A binder for this site on the DUF4369 domain-containing protein from Pedobacter has to deal with two kinds of chemistry at once. One part is a stretch of strands where aspartates and a lysine lie among hydrophobic side chains. The other is a largely nonpolar loop carrying a tyrosine. The problem is to cover the greasy surface while leaving the charges and backbone groups suitable partners.

The target sequence: MTIKQILPITLSLCLFMSCKKNNEKVVFNGTYKGKFIEGLTNQLVSVNAEIKFDGTDYIATNGTGIFAVENSQIKFSMAYIATMDYIGNKVLNGDYKFVIKGDSLILDRITSEINYKNQYRLKRMN

The starting binder, a nanobody: QVQLVESGGGSVQAGGSLRLSCAASGNTRNIRQMGWFRQGPGKEREGVASINTKFDRPYYTDSVKGRFTISQDNAKNTIYLQMNSLKPEDTAMYFCAGVELPRASRSPFGNFDYWGRGTQVTVSS

Predicted complex (target, then binder):
Amino acid sequence: MTIKQILPITLSLCLFMSCKKNNEKVVFNGTYKGKFIEGLTNQLVSVNAEIKFDGTDYIATNGTGIFAVENSQIKFSMAYIATMDYIGNKVLNGDYKFVIKGDSLILDRITSEINYKNQYRLKRMN
Amino acid sequence: QVQLVESGGGSVQAGGSLRLSCAASGNTRNIRQMGWFRQGPGKEREGVASINTKFDRPYYTDSVKGRFTISQDNAKNTIYLQMNSLKPEDTAMYFCAGVELPRASRSPFGNFDYWGRGTQVTVSS
């Protein structure tokens, strides 16, 4: 019972509304390293990935720019790519759902494209 | 409202070194990328080196990799270009440039908004 567990009956006000703390603003800061997983669901590839967050800025292996957090989503607005070898879905840009558990950060790109994965599986380094 | 002032240019023999400085003043708080460009005689202006000032991340054009080093001193709002093993082909007017939010580009040398007046570097044989 990990999360200061929802007390079953003592906080009735919490029961009719979400007892989860609604983080109106999740702040990302520091260095995250791990894997970027991308491709068709039967042809996934995995490469090393790094994202640094500082204020409203991000820099990743394959792009840099500004990010914003709203609800359980993070929007990356890429300013430029570092190399001509990375185009389209291989740069960190666009809307992602995020999940944080301890030092782990999972980013899943929000897309209408069925059978295509674009996911970061990262761990905080500092 | 951002002003960029270069210094450190001059004449040097091939194989020599120079260090350029670019001091930024005015509303510099939002500058996210700064860099060095050069224009040689009869040539188009080209990127040389740039740096993401927030993450201290440098980028270099291929012709200067291993010879030139870009760096910064955030306390002084200044970037530097250490130029070693200079060649006559490095002869150019060197410009400092900056941008608050780089627009979408295929290159870390794209779409700079603020420019200095330049400083001449001349490399003789």

Nothing was measured in a lab: the structures and the calls on each effect were all computed. Residues are numbered sequentially along each chain, without an antibody numbering scheme. Swaps always refer to the binder, and each variant was made from the running best, initially the starting nanobody.

## F55I

For the F55I variant, the predicted strength of binding shrank. The binder's F55, in CDR2, had lain against the target's K52, F53, D54, D57, Y58 and I59. With isoleucine there, the complex could not be modelled reliably. Isoleucine is hydrophobic too, but its short, branched shape probably could not cover the strands as a flat ring did.

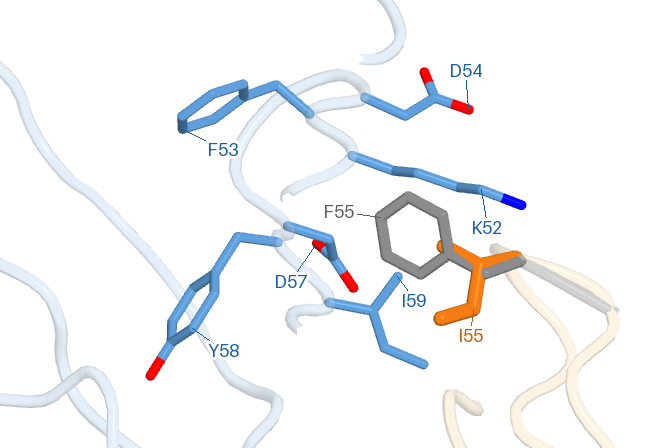
F55I overlaid on the earlier pose near target K52 to D54 and D57 to I59, with the old side chain gray, the new one orange and the target's residues blue. Here and below, any dashes link polar atoms that lie close in one sampled model; the text follows the consensus of the predictions, so the two can differ.

## F55Q

If I had to sum up the prediction for F55Q in a word, it'd be worse. Glutamine put a flexible, polar amide where the ring had been, and again no dependable arrangement emerged. Although this patch contains charged residues, a hydrogen-bonding side chain seemed a poor substitute for a broad nonpolar face.

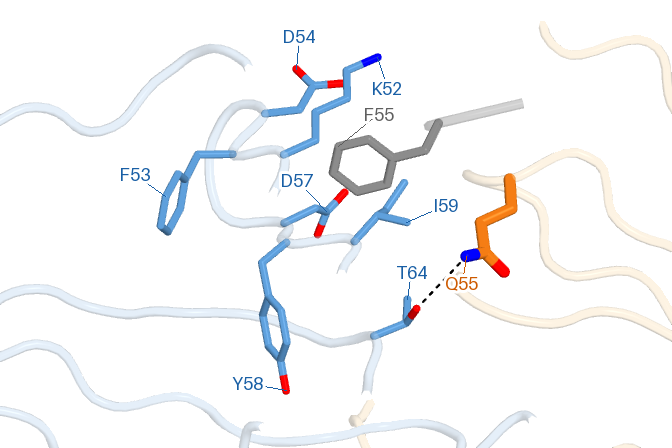
F55Q beside target K52 to D54, D57 to I59 and T64.

## R57V

Carrying R57V, the binder was predicted to bind like the running best. Arginine and valine at this CDR2 position both rested against the target's I59, suggesting that the contact needed only some hydrocarbon and no charge. Arginine stayed.

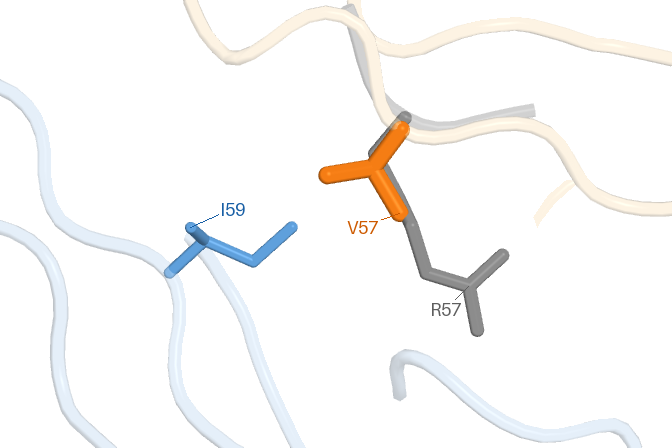
R57V beside target I59.

## N52S+F55I+Y59I

N52S+F55I+Y59I — predicted call: worse. These CDR2 swaps shrank N52, which had grazed the target's T64 and Y80, and removed the rings of both F55 and Y59, the latter from against the target's Y80 and A82. The variant had no trustworthy placement. F55I had already hurt alone, so little could be learned about the other two.

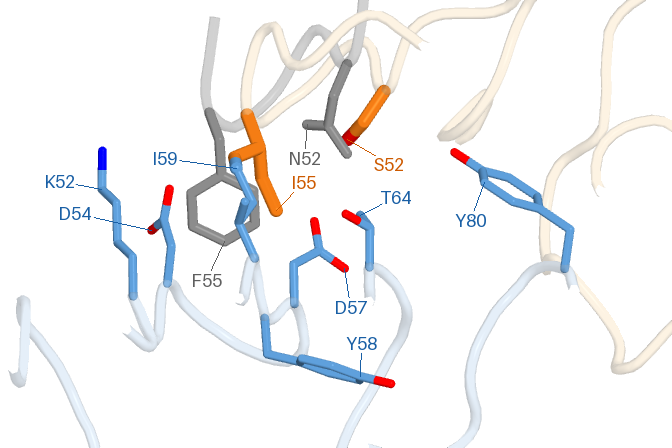
F55I and N52S among target K52, D54, D57, I59, T64 and Y80.

## K54R

Introduced into the binder, K54R gave a predicted affinity that was improved. The CDR2 lysine had sat against the target's D54 and D57 without a salt bridge. Arginine formed one with D57, which was already paired with the binder's R32. Its longer reach and broad guanidinium group probably met the carboxylate more easily. This became the running best.

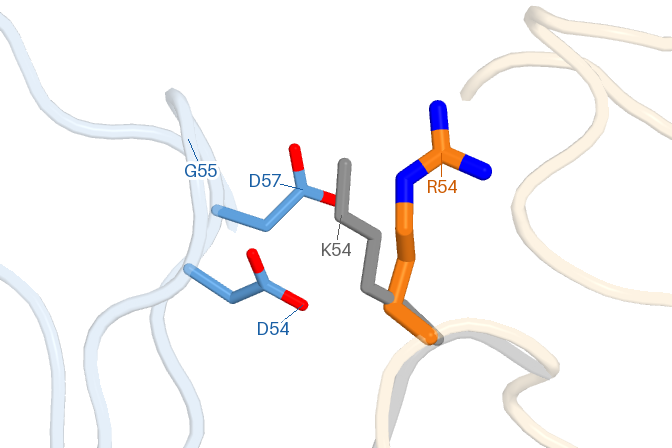
K54R beside target D54, G55 and D57.

## N52D+P102I+S105G

The predicted effect of N52D+P102I+S105G on binding, judged against the running best, was a large reduction. The binder's N52 now had a hydrogen bond to the target's Y80, while P102 and S105 in CDR3 lightly touched the target's A79 and Y80. The swaps left no reliable model of the complex. An added negative charge near an acidic patch could have been responsible, as could a loosened CDR3.

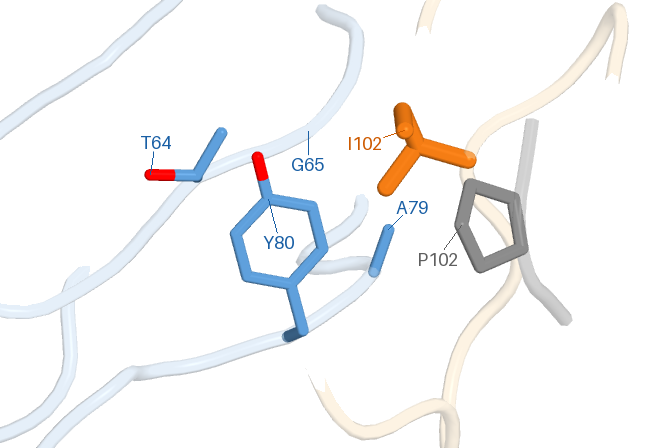
P102I overlaid on the earlier pose near target T64, G65, A79 and Y80.

## R106Y

For the R106Y variant, the predicted strength of binding persisted. The CDR3 arginine had only brushed the target's I81 and M84, whereas tyrosine settled against I81. The extra hydrophobic contact brought no clear benefit, and the swap was not kept.

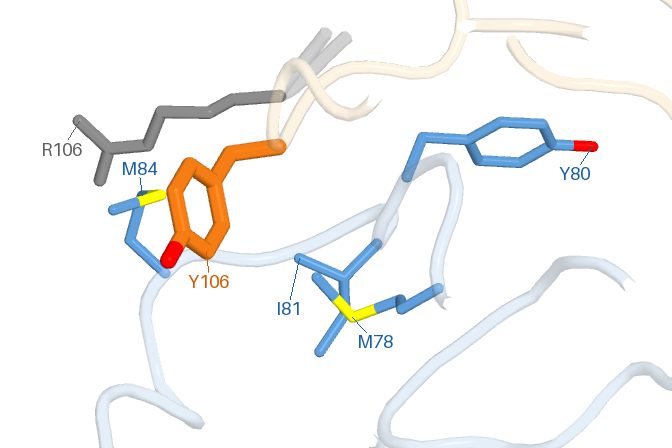
R106Y beside target M78, Y80, I81 and M84.

## R32N+R106N+S107N

If I had to sum up the prediction for R32N+R106N+S107N, it'd be much worse. In CDR1, R32 had made a salt bridge to the target's D57 and a hydrogen bond to its T56. The two CDR3 residues had only skimmed the target around I81. No convincing complex emerged. Neutral asparagine cannot make a salt bridge, but this variant could not show which swap mattered.

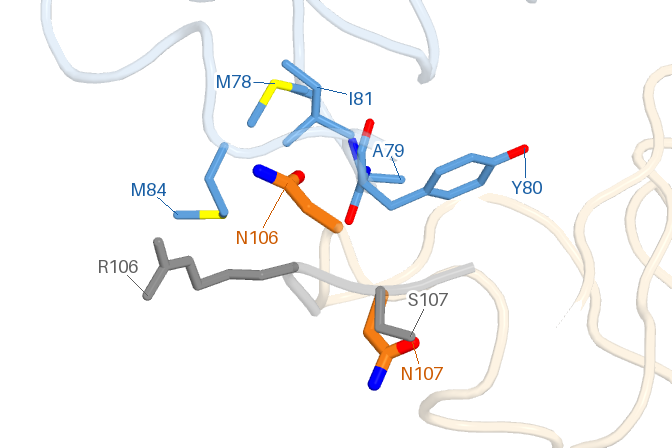
R106N and S107N overlaid on the earlier pose near target M78 to I81 and M84.

## S107N

Carrying S107N alone, the binder was predicted to bind far worse than the running best, again without a dependable placement. This swap was therefore enough to account for the previous result. The serine's faint contacts with the target's Y80 and I81 did not explain such a loss. Perhaps its small size or its hydroxyl helped CDR3 hold its shape.

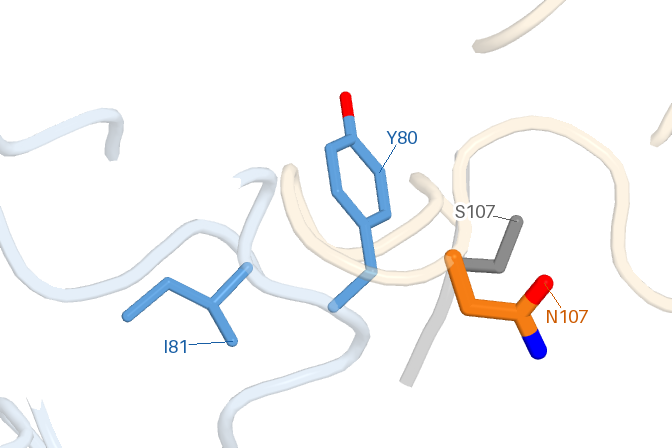
S107N overlaid on the earlier pose near target Y80 and I81.

## R106G

R106G — predicted call: better. Arginine's glancing contacts with the target's I81 and M84 gave way to a hydrogen bond between the glycine backbone and that of the target's A79. Elsewhere, the binder's R54 gained a hydrogen bond to the backbone of target D54, while R32 lost its bond to target T56. Glycine's freedom to bend may have let CDR3 approach the target loop more closely. The swap joined K54R in the running best.

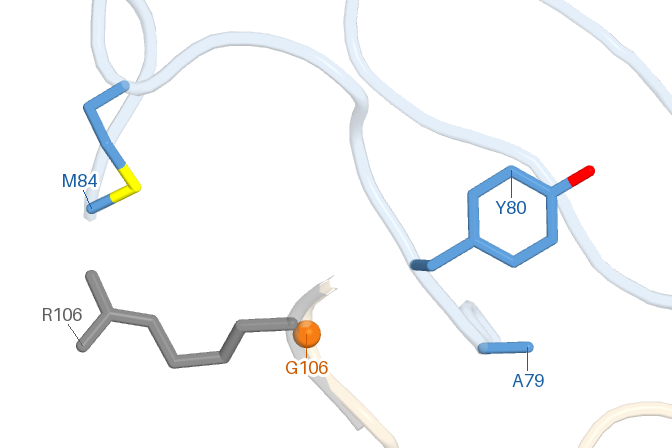
R106G beside target A79, Y80 and M84.

## Q33H+E100R+A104P

Introduced into the binder, Q33H+E100R+A104P gave a predicted affinity that was badly compromised. In CDR1, Q33 had leaned on the target's Y80 and hydrogen-bonded to it, but histidine made no lasting contact. In CDR3, position 104 stayed at the fringe, near target M78, and position 100 had no stable contact before or after. Losing the hold on Y80 probably mattered, though that could not be pinned on one swap.

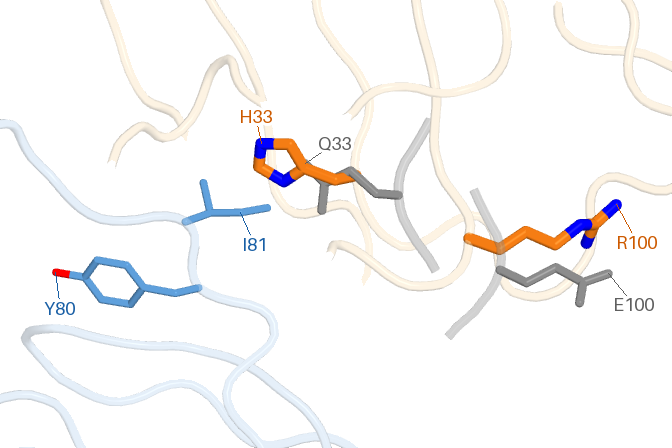
Q33H and E100R near target Y80 and I81.

## S105N

The predicted effect of S105N on binding, judged against the running best, was neutral. Serine and asparagine made the same backbone hydrogen bond to the target's A79, a contact that does not use the side chain. The binder's G106 gained a backbone bond to target I81, while R54 lost its bond to the backbone of target D54. Serine stayed.

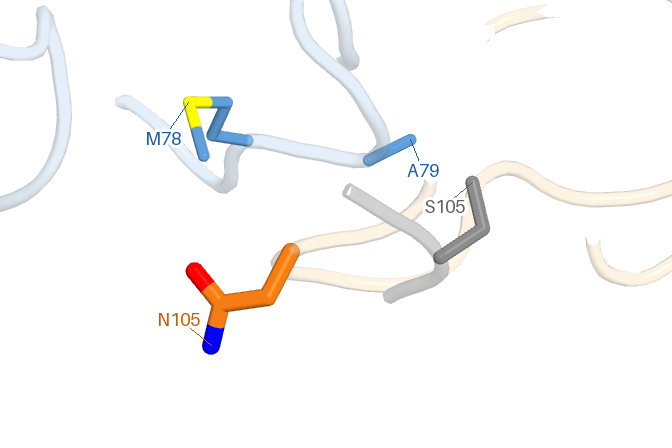
S105N beside target M78 and A79, with the old binder overlaid on the new pose.

## N52Y

For the N52Y variant, the predicted strength of binding shrank. Asparagine's hydrogen bond to the target's Y80 disappeared. Tyrosine instead bonded to the target's D57 and lay against D57 and T64, and the binder's R32 regained its bond to target T56. The new contacts apparently did not make up for the link to Y80, or for the bulk of the ring.

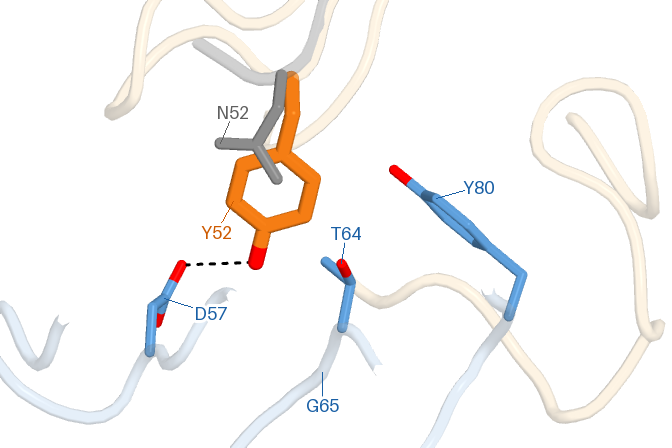
N52Y among target D57, T64, G65 and Y80.

## F55L

If I had to sum up the prediction for F55L, it'd be far worse. Leucine is a common stand-in for phenylalanine, yet it produced no reliable complex. Together with isoleucine and glutamine, it suggested that the target's strands from K52 to I59 needed the ring's size and flatness, beyond hydrophobicity alone.

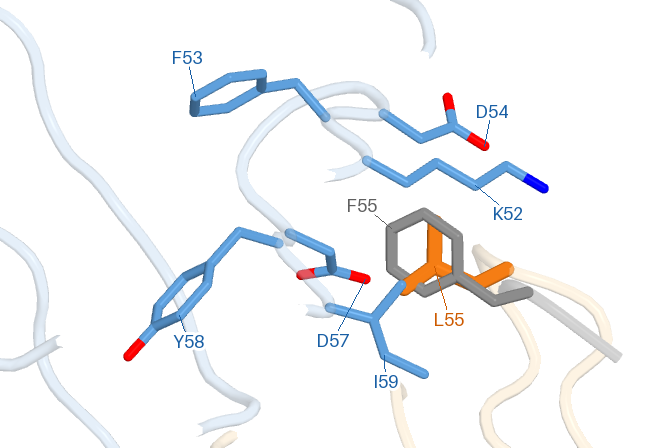
F55L beside target K52 to D54 and D57 to I59.

## G106K

Carrying G106K, the binder was predicted to bind worse than the running best. Lysine reached the target's M84, but the backbone bond to target A79 vanished, as did the bond from the binder's R54 to the backbone of target D54. Arginine and tyrosine at position 106 had also lacked the A79 bond, which supported the idea that a large side chain hindered the backbone's approach.

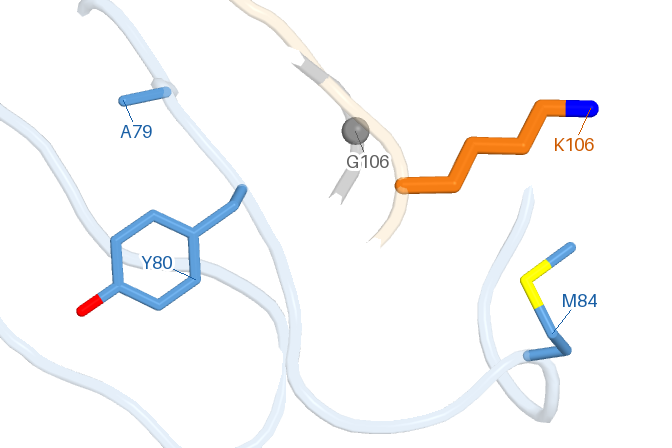
G106K beside target A79, Y80 and M84.

## Q33H+R103G+A104P

Q33H+R103G+A104P — predicted call: better. This time histidine kept glutamine's hydrogen bond and close contact with the target's Y80. Proline moved position 104 from the fringe onto that same tyrosine, while position 103 still only grazed target A79. The binder's G106 added a backbone bond to target I81, and S105 lost its bond to A79. All three swaps entered the running best.

Q33H and A104P had fared badly alongside E100R, so their context mattered. Reversing the charge at 100 may have been harmful, glycine at 103 may have accommodated the neighboring proline, or both. None of these swaps was tested alone.

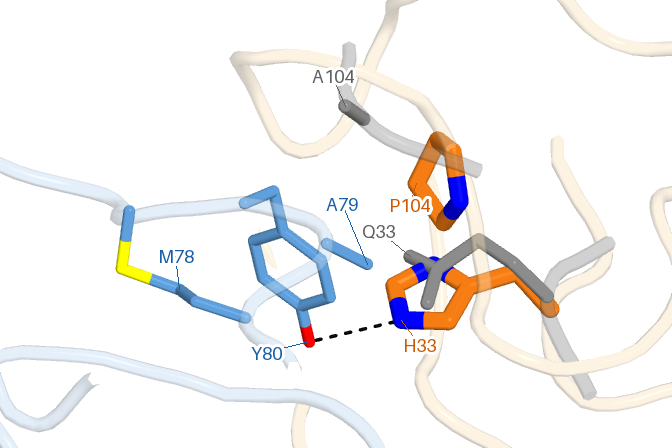
Q33H and A104P beside target M78, A79 and Y80.

## R32D+R54F+P102N

Introduced into the binder, R32D+R54F+P102N gave a predicted affinity that was severely compromised. The swaps removed both arginines that had formed salt bridges to the target's D57, replacing one with a like charge. They also took away the proline lying against the target's I66 and A79. No credible complex remained. Lost charge pairing was a plausible cause, but the contributions could not be separated.

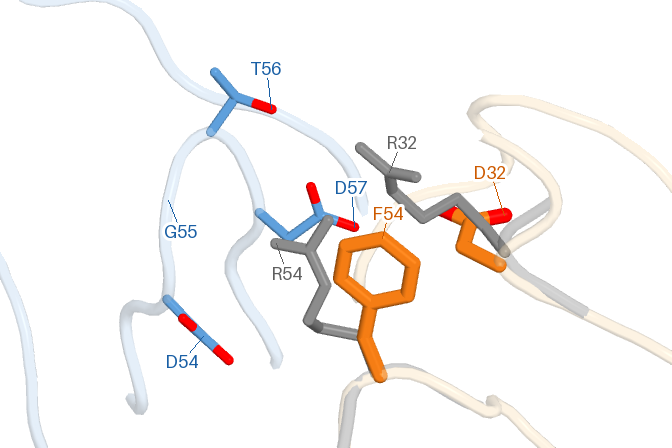
R54F and R32D overlaid on the earlier pose near target D54 to D57.

## P102V

The predicted effect of P102V on binding, judged against the running best, was a reduction. Valine traded proline's contacts with the target's I66 and A79 for one with Y80, and the binder's P104 came off that tyrosine. R54 lost its hold on target D54, although R32 regained its bond to target T56. These scattered changes suggested that proline's rigid ring had helped position the binder.

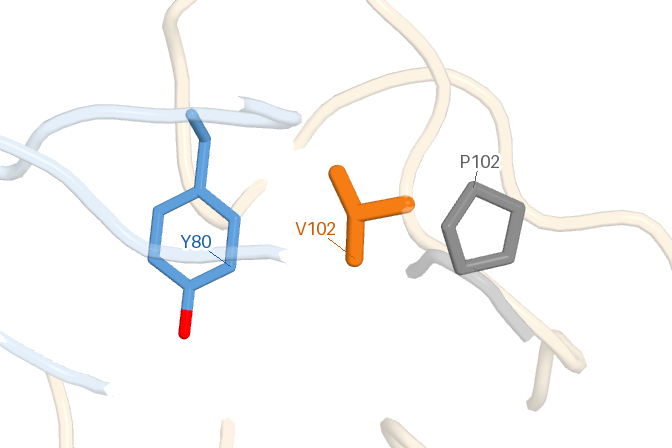
P102V beside target Y80, with the old binder overlaid on the new pose.

## What the target wants

The best design overall carried Q33H+K54R+R103G+A104P+R106G. It was predicted to bind far better than the start, with moderate confidence in the modelled interface.

Its sequence: QVQLVESGGGSVQAGGSLRLSCAASGNTRNIRHMGWFRQGPGKEREGVASINTRFDRPYYTDSVKGRFTISQDNAKNTIYLQMNSLKPEDTAMYFCAGVELPGPSGSPFGNFDYWGRGTQVTVSS

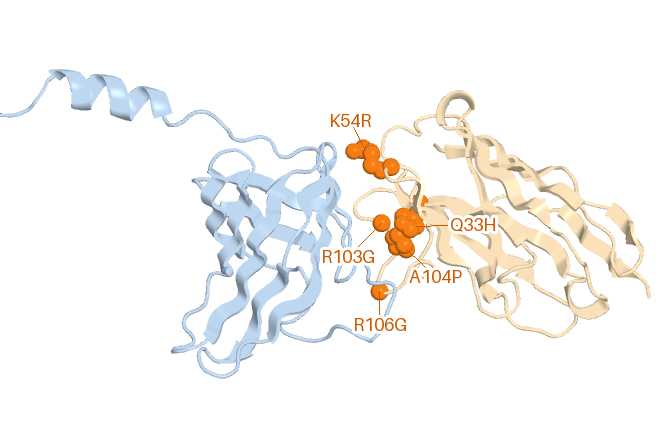
The final complex, with the target pale blue, the binder pale orange and the side chains that differ from the start as orange spheres.

On the target's strands, the predictions favored phenylalanine at binder position 55, flanked by positive charge. Arginines at binder positions 32 and 54 both paired with the target's D57, and arginine outperformed lysine at 54. Binder position 57 was more forgiving, accepting valine against the target's I59.

On the target's loop, the favored design surrounded Y80. The binder's H33, N52 and Y59 supplied hydrogen bonds, and H33, Y59, P104 and P108 lay against it. The predictions also favored proline at binder position 102, against the target's I66 and A79, and glycine at 106, whose backbone paired with the target's A79 and I81.

The changes to avoid, by these predictions, were losing the binder's ring at 55 or proline at 102, putting tyrosine at 52 or a large side chain at 106, and exchanging the serine at 107 for asparagine.